The target is a WGR domain-containing protein from the Asgard group.

Target sequence: MTPDVNKTGRYENQEKFKFWSGEIRGNFVTIRFGNIGTSGHCSSKEFPSQAAAENFLKKRKEEKIAEGFSLVEEEE

Starting antibody Fv, numbered sequentially along each chain: VH: EVQLLESGGGLVQPGGSLRLSCAASGFTINDNNIMWVRQAPGKGLEWVSGIDPVFGNPVYADSVKGRFTISRDNSKNTLYLQMNSLRAEDTAVYYCAYSDVDLGSLWPIAIWGQGTMVTVSS VL: DIQMTQSPSTLSASVGDRVTITCRASQSISDDLAWYQQKPGKAPKLLIYKASNLQSGVPSRFSGSGSGTEFTLTISSLQPDDFATYYCQQTKTPGTFGQGTKVEIK

A model of the two together, with the target as the first chain:
Amino acid sequence: MTPDVNKTGRYENQEKFKFWSGEIRGNFVTIRFGNIGTSGHCSSKEFPSQAAAENFLKKRKEEKIAEGFSLVEEEE
Amino acid sequence: EVQLLESGGGLVQPGGSLRLSCAASGFTINDNNIMWVRQAPGKGLEWVSGIDPVFGNPVYADSVKGRFTISRDNSKNTLYLQMNSLRAEDTAVYYCAYSDVDLGSLWPIAIWGQGTMVTVSS
Amino acid sequence: DIQMTQSPSTLSASVGDRVTITCRASQSISDDLAWYQQKPGKAPKLLIYKASNLQSGVPSRFSGSGSGTEFTLTISSLQPDDFATYYCQQTKTPGTFGQGTKVEIK
Repeated sequence: MTPDVNKTGRYENQEKFKFWSGEIRGNFVTIRFGNIGTSGHCSSKEFPSQAAAENFLKKRKEEKIAEGFSLVEEEE
Repeated sequence: EVQLLESGGGLVQPGGSLRLSCAASGFTINDNNIMWVRQAPGKGLEWVSGIDPVFGNPVYADSVKGRFTISRDNSKNTLYLQMNSLRAEDTAVYYCAYSDVDLGSLWPIAIWGQGTMVTVSS
Repeated sequence: DIQMTQSPSTLSASVGDRVTITCRASQSISDDLAWYQQKPGKAPKLLIYKASNLQSGVPSRFSGSGSGTEFTLTISSLQPDDFATYYCQQTKTPGTFGQGTKVEIK
């Protein structure tokens, strides 16, 4: 796996007017989020391993989908 | 309307324990930064502990690490602070506090509870 | 650790005065700064976020400015309701507050 294949793509919740996306580079997870139409906020955290970062991002993505976010754009 | 209701304060002897609760209404705590801030009588504000809204990890001030544990129960929309090995210097009003990320930072406090008093005294 | 220093610690002023409170950070915090007002026996109240943005419901006589390491809160014309203690907070990392500035009305 390369760091670039660990991008979630862009998720949006049109009812809340919010976007969310996640990305892994090495053992860092970067989350971008905010109001649709803005550049939003960017927050990053280092995890103990790449496996820990992957598990976190997978779980967080599942939580966003359960909140009503849906994929609108995959990142290549 | 967003509201925060603290409970669990009281009088306790040094070395004792208390658990504070903060019931949130009008928002879900798993999407917002929620935290504890305390104020000793006649003193300033001191951040104690919080849950990072982006990554969900607990964070603590050095003065309480190892003695206090922050947690949440999402089914009850409630934040907790378990305080163990209490000391006289922990005497303070404890505020539950909420930060809305739409303010452009993760840590500014948009809504404060009214506070619950903890007194640690023999 | 980012340390916040407020000045002055206490300020006496008359109704109608322009009041300025200064907050200094030990390192650059960009514009990640908030100001709070606290009256005796009450919880603090957010006045200003991101250095210069006025929170909803806060009177327009309050304003904030600054970036980097130096920030100011200004009350353009002090009113009796403005007697309080004011705190700055850096909001870049979890919660460092200034020590407070008590504004007393002469």

All structures and binding outcomes here come from computation, and none has been measured.

Candidate 1 is heavy-chain S105F, in CDR-H3, where the serine only grazes target H41. Predicted binding deteriorates versus the parent, which is the starting design. The phenylalanine finds no lasting partner. Heavy-chain L106 picks up target F33, while heavy-chain V54 loses target S43. The ring may disturb the loop without burying any surface of its own. The parent stays.

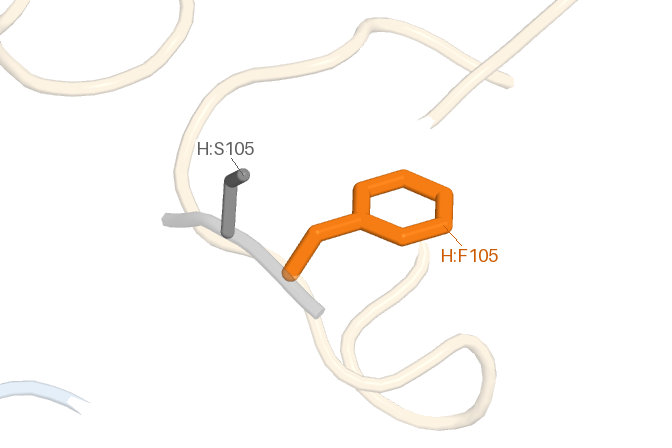
Heavy-chain S105F, with the old binder laid onto the new pose, the old side chain gray and the new one orange; target residues, blue in these close-ups, are too distant to be drawn. Only one of the repeated predictions is pictured each time, with dashes for its possible hydrogen bonds; the description keeps to bonds found in a majority of the models.

Candidate 2 is heavy-chain V54I, in CDR-H2. The valine packs against target I31, F33 and S43. The modelled grip on the target loosens. Isoleucine keeps I31 and F33, loses S43, and hydrogen-bonds through its backbone to target R60. A hydrophobic patch often welcomes an extra carbon, but this one may lack the room. V54 is retained.

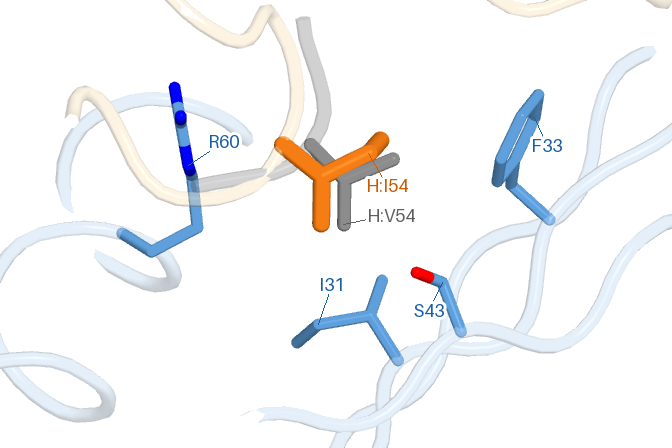
Heavy-chain V54I with target I31, F33, S43 and R60.

Candidate 3 is heavy-chain F55S+G104H. F55, in CDR-H2, lies against target V29, I31, S43, S44, K45, F47 and F56, while G104, in CDR-H3, only brushes target H41. The pair lowers predicted affinity sharply. No reliable pose emerges, so there are no new contacts to read. A small polar serine would leave the ring's largely nonpolar site empty, which is a plausible cause, although the histidine may contribute. Neither substitution is kept.

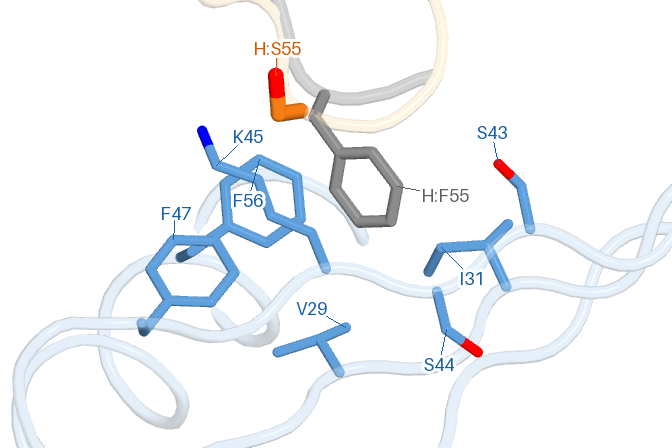
Heavy-chain F55S laid onto the parent's pose, with target V29, I31, S43, S44, K45, F47 and F56.

Candidate 4 is heavy-chain G104F alone, replacing the glycine at the edge of target H41. Computed affinity decreases. The ring makes no steady contact with the target. Glycine permits backbone angles that other residues resist, so the loop may be giving up a useful shape for nothing in return. The parent is unchanged.

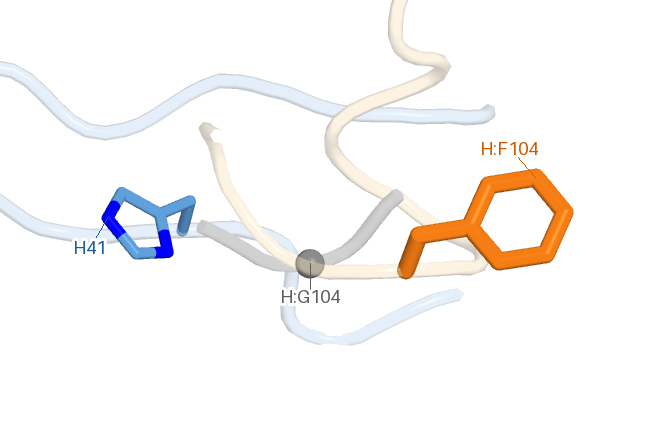
Heavy-chain G104F with target H41.

Candidate 5 is heavy-chain V54A, again at the valine that touches target I31, F33 and S43. Against the parent, it is predicted to be stronger. Alanine still reaches I31 and F33, and its backbone hydrogen-bonds to target R60. Elsewhere, heavy-chain P53 gains packing on target F33, heavy-chain V101 on target H41 and heavy-chain D102 on target N35, while heavy-chain F55 loses target F47. Isoleucine also makes the R60 bond, so that bond alone cannot explain the gain. More likely, the smaller side chain lets both loops settle closer. This candidate becomes the parent.

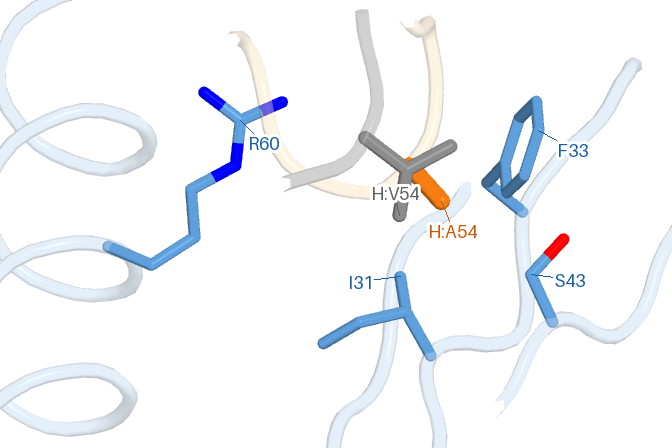
Heavy-chain V54A with target I31, F33, S43 and R60.

Candidate 6 is heavy-chain N30R+V101Q+L106H. N30, in CDR-H1, is in marginal contact with target E67. In CDR-H3, V101 packs on target F33, G34 and H41, with a backbone hydrogen bond to H41, and L106 rests on F33 and H41. Judged against the parent, the set confers diminished binding in the prediction. The arginine forms salt bridges with target E63 and E67 but sits near the like charge of target R60. The glutamine keeps F33 and H41 packing, without G34 or the backbone bond. The histidine stays on H41 and bonds to the backbone of target C42, but leaves F33. These polar gains may not repay the lost fit, though no single substitution can be blamed. The parent stays.

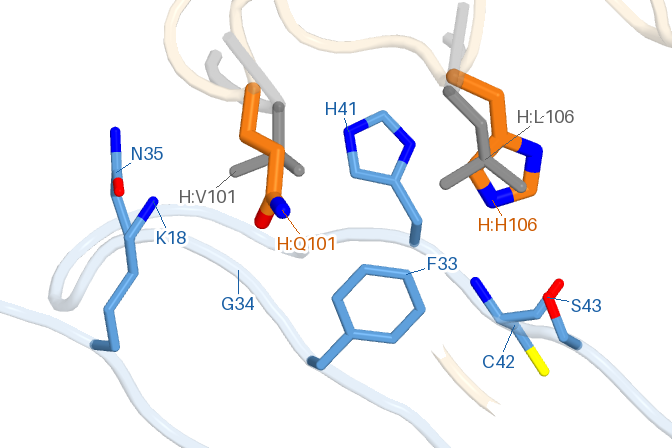
Heavy-chain V101Q+L106H with nearby target residues including F33, G34, H41 and C42.

Candidate 7 is heavy-chain A54Q. The alanine packs on target I31 and F33 and bonds through its backbone to target R60. Predicted binding deteriorates severely versus the parent. Glutamine keeps all of this and adds a hydrogen bond to target W20. Heavy-chain F55 regains target F47, and heavy-chain N57 packs on and bonds to target K45. These contacts do not explain the drop. Crowding would fit the order of alanine over valine over isoleucine, and burying an amide may cost more still. A54 is retained.

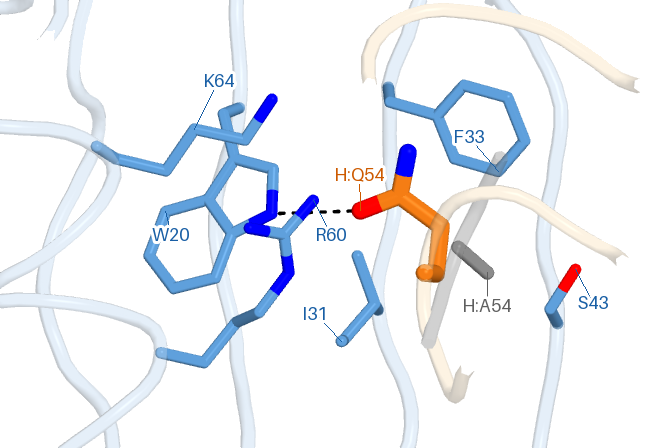
Heavy-chain A54Q with target W20, I31, F33, S43, R60 and K64.

Candidate 8 is heavy-chain F55Y+G56F+D100E. F55 contacts target V29, I31, S43, S44, K45 and F56. Heavy-chain G56 just reaches target R60, and D100, in CDR-H3, just reaches target N35. The modelled grip loosens drastically. The complex has no dependable pose. A hydroxyl pushed into a nonpolar site could be responsible, as could a bulky ring replacing a loop glycine, but the effects cannot be separated. None is carried forward.

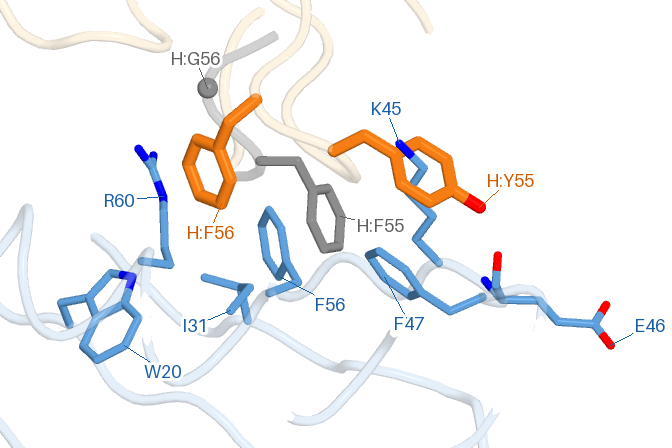
Heavy-chain F55Y+G56F laid onto the parent's pose, with target residues including I31, K45, F47, F56 and R60.

Candidate 9 is heavy-chain P53V+N57D+V101T. In CDR-H2, P53 packs on target F33 with a backbone bond to target R60, and N57 hardly touches target K45. V101 lies on target F33, G34 and H41 and has its backbone bond to H41. Together the substitutions raise predicted affinity. Valine preserves the proline's contacts, and aspartate packs on K45 and forms a salt bridge with it. Threonine, similar in shape to valine, keeps the H41 packing and bond while giving up F33 and G34. Heavy-chain A54 loses its bond to R60. The new charge pair is an appealing explanation, but it is not tested alone. All three pass into the new parent.

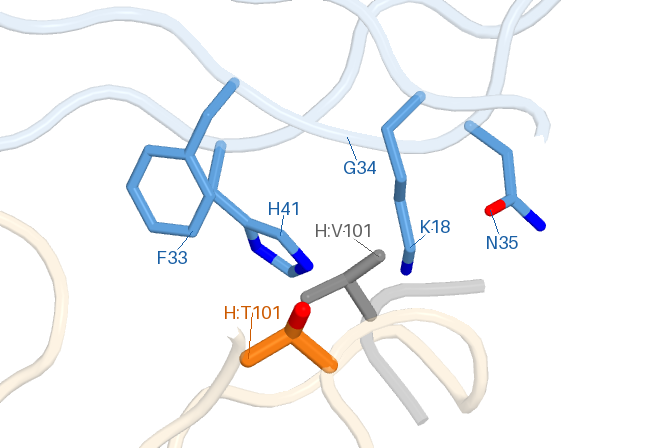
Heavy-chain V101T with target K18, F33, G34, N35 and H41.

Candidate 10 is heavy-chain D52E+D102S. D52, in CDR-H2, has no stable target contact. D102, in CDR-H3, makes a salt bridge with target K18 and both packs on and hydrogen-bonds to target N35. Computed affinity increases. The glutamate also lacks a steady partner, the serine only skims N35, and heavy-chain A54 recovers its backbone bond to target R60. The contacts account poorly for the gain. Perhaps the K18 bridge barely repays the cost of stripping water from the aspartate, or the glutamate subtly adjusts CDR-H2. Both substitutions enter the parent.

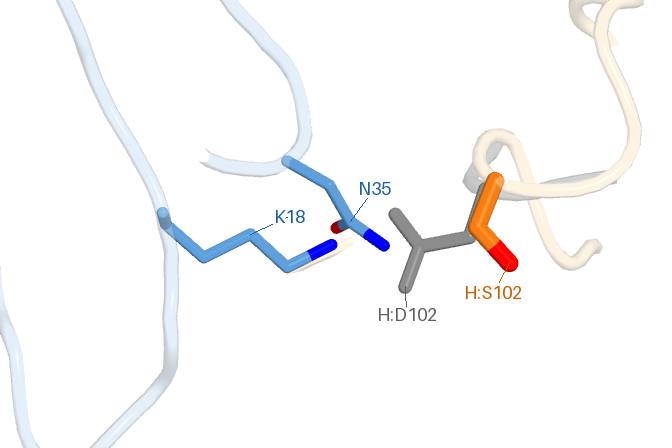
Heavy-chain D102S with target K18 and N35.

Candidate 11 is heavy-chain S102G, removing the serine side chain that skims target N35. Against the parent, it is predicted to be about equivalent. Glycine touches N35 just as faintly, suggesting that the serine hydroxyl contributes little. The parent keeps S102.

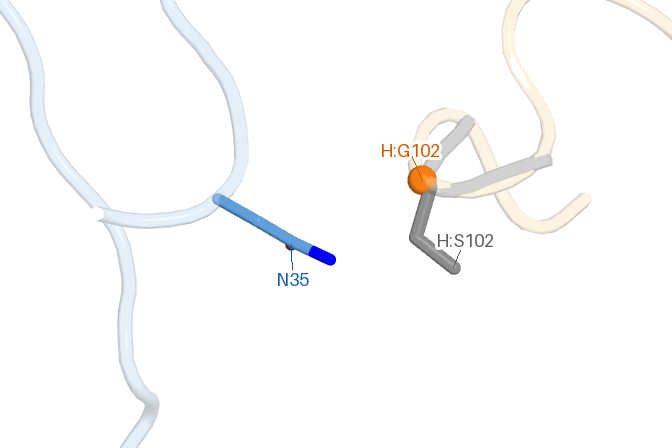
Heavy-chain S102G with target N35.

Candidate 12 is heavy-chain F55L. In this parent the ring covers target V29, I31, S43, S44, K45, F47 and F56. Judged against the parent, the substitution confers greatly diminished predicted binding. Leucine holds S43, K45 and F56 but loses V29, I31, S44 and F47, and a new hydrogen bond from heavy-chain E52 to S43 does not compensate. Being hydrophobic appears insufficient here, since the site seems to need the reach and flat face of the phenyl ring. F55 stays.

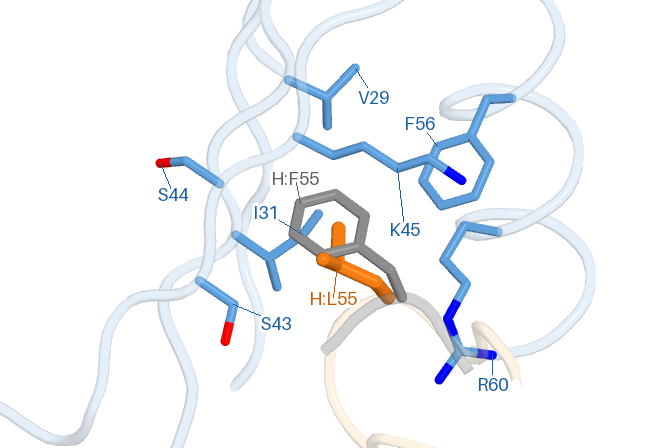
Heavy-chain F55L with target V29, I31, S43, S44, K45, F56 and R60.

Candidate 13 is heavy-chain A54R+F55W. A54 now packs on target F33 and bonds through its backbone to target R60, and F55 occupies its site between target V29, I31, F47, F56 and the S43 to K45 strand. Predicted binding deteriorates steeply versus the parent. Arginine packs on I31 and F33 but lacks the R60 bond. Tryptophan keeps the phenylalanine's partners except F47, and heavy-chain V53 comes off F33. Extra bulk may wedge the loop away, in line with the other large residues at position 54, but tryptophan's own effect is unresolved. The parent stands.

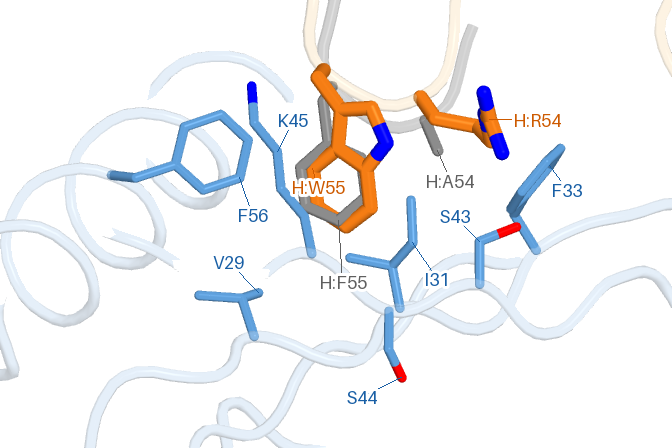
Heavy-chain A54R+F55W with target V29, I31, F33, S43, S44, K45 and F56.

Candidate 14 is heavy-chain T28S+F55L. T28, in CDR-H1, lightly touches target K16, and F55 has the same broad contacts around target V29, I31 and F56. The modelled grip loosens greatly. Serine remains at the fringe of K16, and leucine again reaches only target S43, K45 and F56, with heavy-chain E52 bonding to S43. Heavy-chain N30 trades its hydrogen bond to target E67 for packing, and heavy-chain D31 is no longer near that like charge. F55L alone gives a large predicted loss, so it probably accounts for this one. Neither substitution is kept.

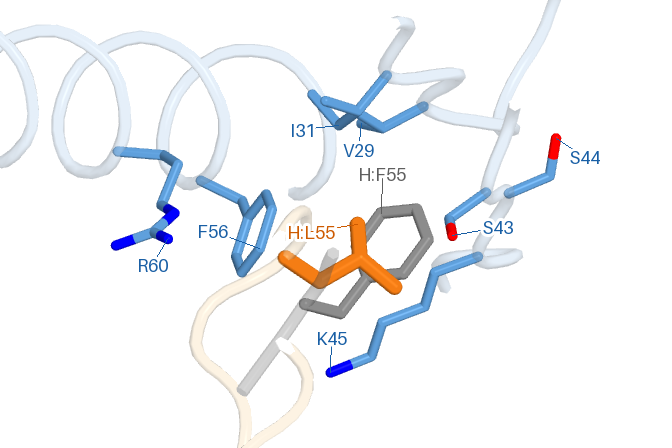
Heavy-chain F55L, from T28S+F55L, with target V29, I31, S43, S44, K45, F56 and R60.

Candidate 15 is heavy-chain V53I. The valine packs on target F33 and makes a backbone bond to target R60. The substitution leaves predicted affinity essentially unchanged. Isoleucine reproduces both interactions, so this position seems to tolerate an extra carbon that brings it no new partner. V53 is retained.

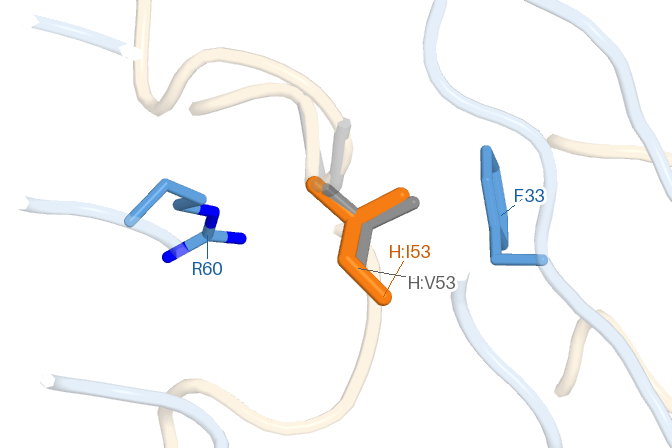
Heavy-chain V53I with target F33 and R60.

The best design overall is candidate 10, carrying heavy-chain D52E+P53V+V54A+N57D+V101T+D102S. It is predicted to bind far better than the starting design, with a confidently modelled interface.

Final sequence: VH: EVQLLESGGGLVQPGGSLRLSCAASGFTINDNNIMWVRQAPGKGLEWVSGIEVAFGDPVYADSVKGRFTISRDNSKNTLYLQMNSLRAEDTAVYYCAYSDTSLGSLWPIAIWGQGTMVTVSS VL: DIQMTQSPSTLSASVGDRVTITCRASQSISDDLAWYQQKPGKAPKLLIYKASNLQSGVPSRFSGSGSGTEFTLTISSLQPDDFATYYCQQTKTPGTFGQGTKVEIK

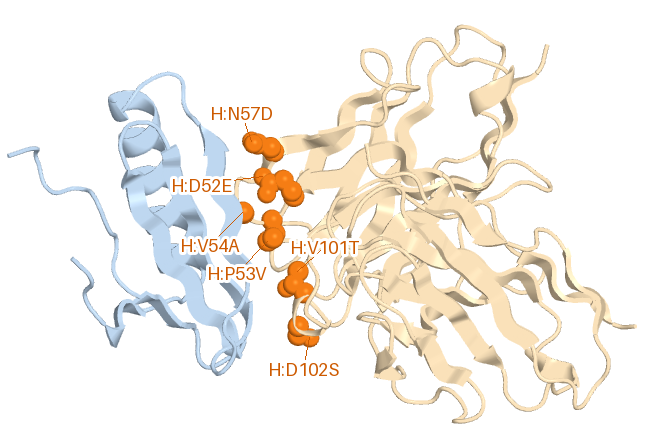
The final complex, with the target pale blue, the binder pale orange and the side chains that differ from the start shown as orange spheres.

The predictions favor an interface built on heavy-chain CDR-H2, with no evident light-chain contact. Its anchor is phenylalanine at heavy-chain 55, in the site formed by target V29, I31, S43, S44, K45, F47 and F56. Every candidate replacing it fares much worse, although only leucine is tested alone. Beside it, position 54 does best as alanine, and position 53 accepts valine or isoleucine. Both positions pack on target F33 and offer their backbones to target R60. Aspartate at heavy-chain 57 complements target K45, though its benefit is seen only alongside other substitutions.

In CDR-H3, the favored arrangement has valine or threonine at 101 with its backbone bonded to target H41, leucine at 106 against target F33 and H41, and serine or glycine at 102, where a salt bridge to target K18 appears dispensable. At the rim, heavy-chain N30 hydrogen-bonds to target E67 and heavy-chain D31 pairs with target K16. Like charges remain between that D31 and target E67, and between heavy-chain framework R72 and target R60, and neither is tested directly.

The predictions argue against bulk at heavy-chain 54, loss of the phenyl ring at 55, and phenylalanine at 104 or 105, where it finds no partner. On this target they favor a close fit around the anchor over added hydrogen bonds and salt bridges.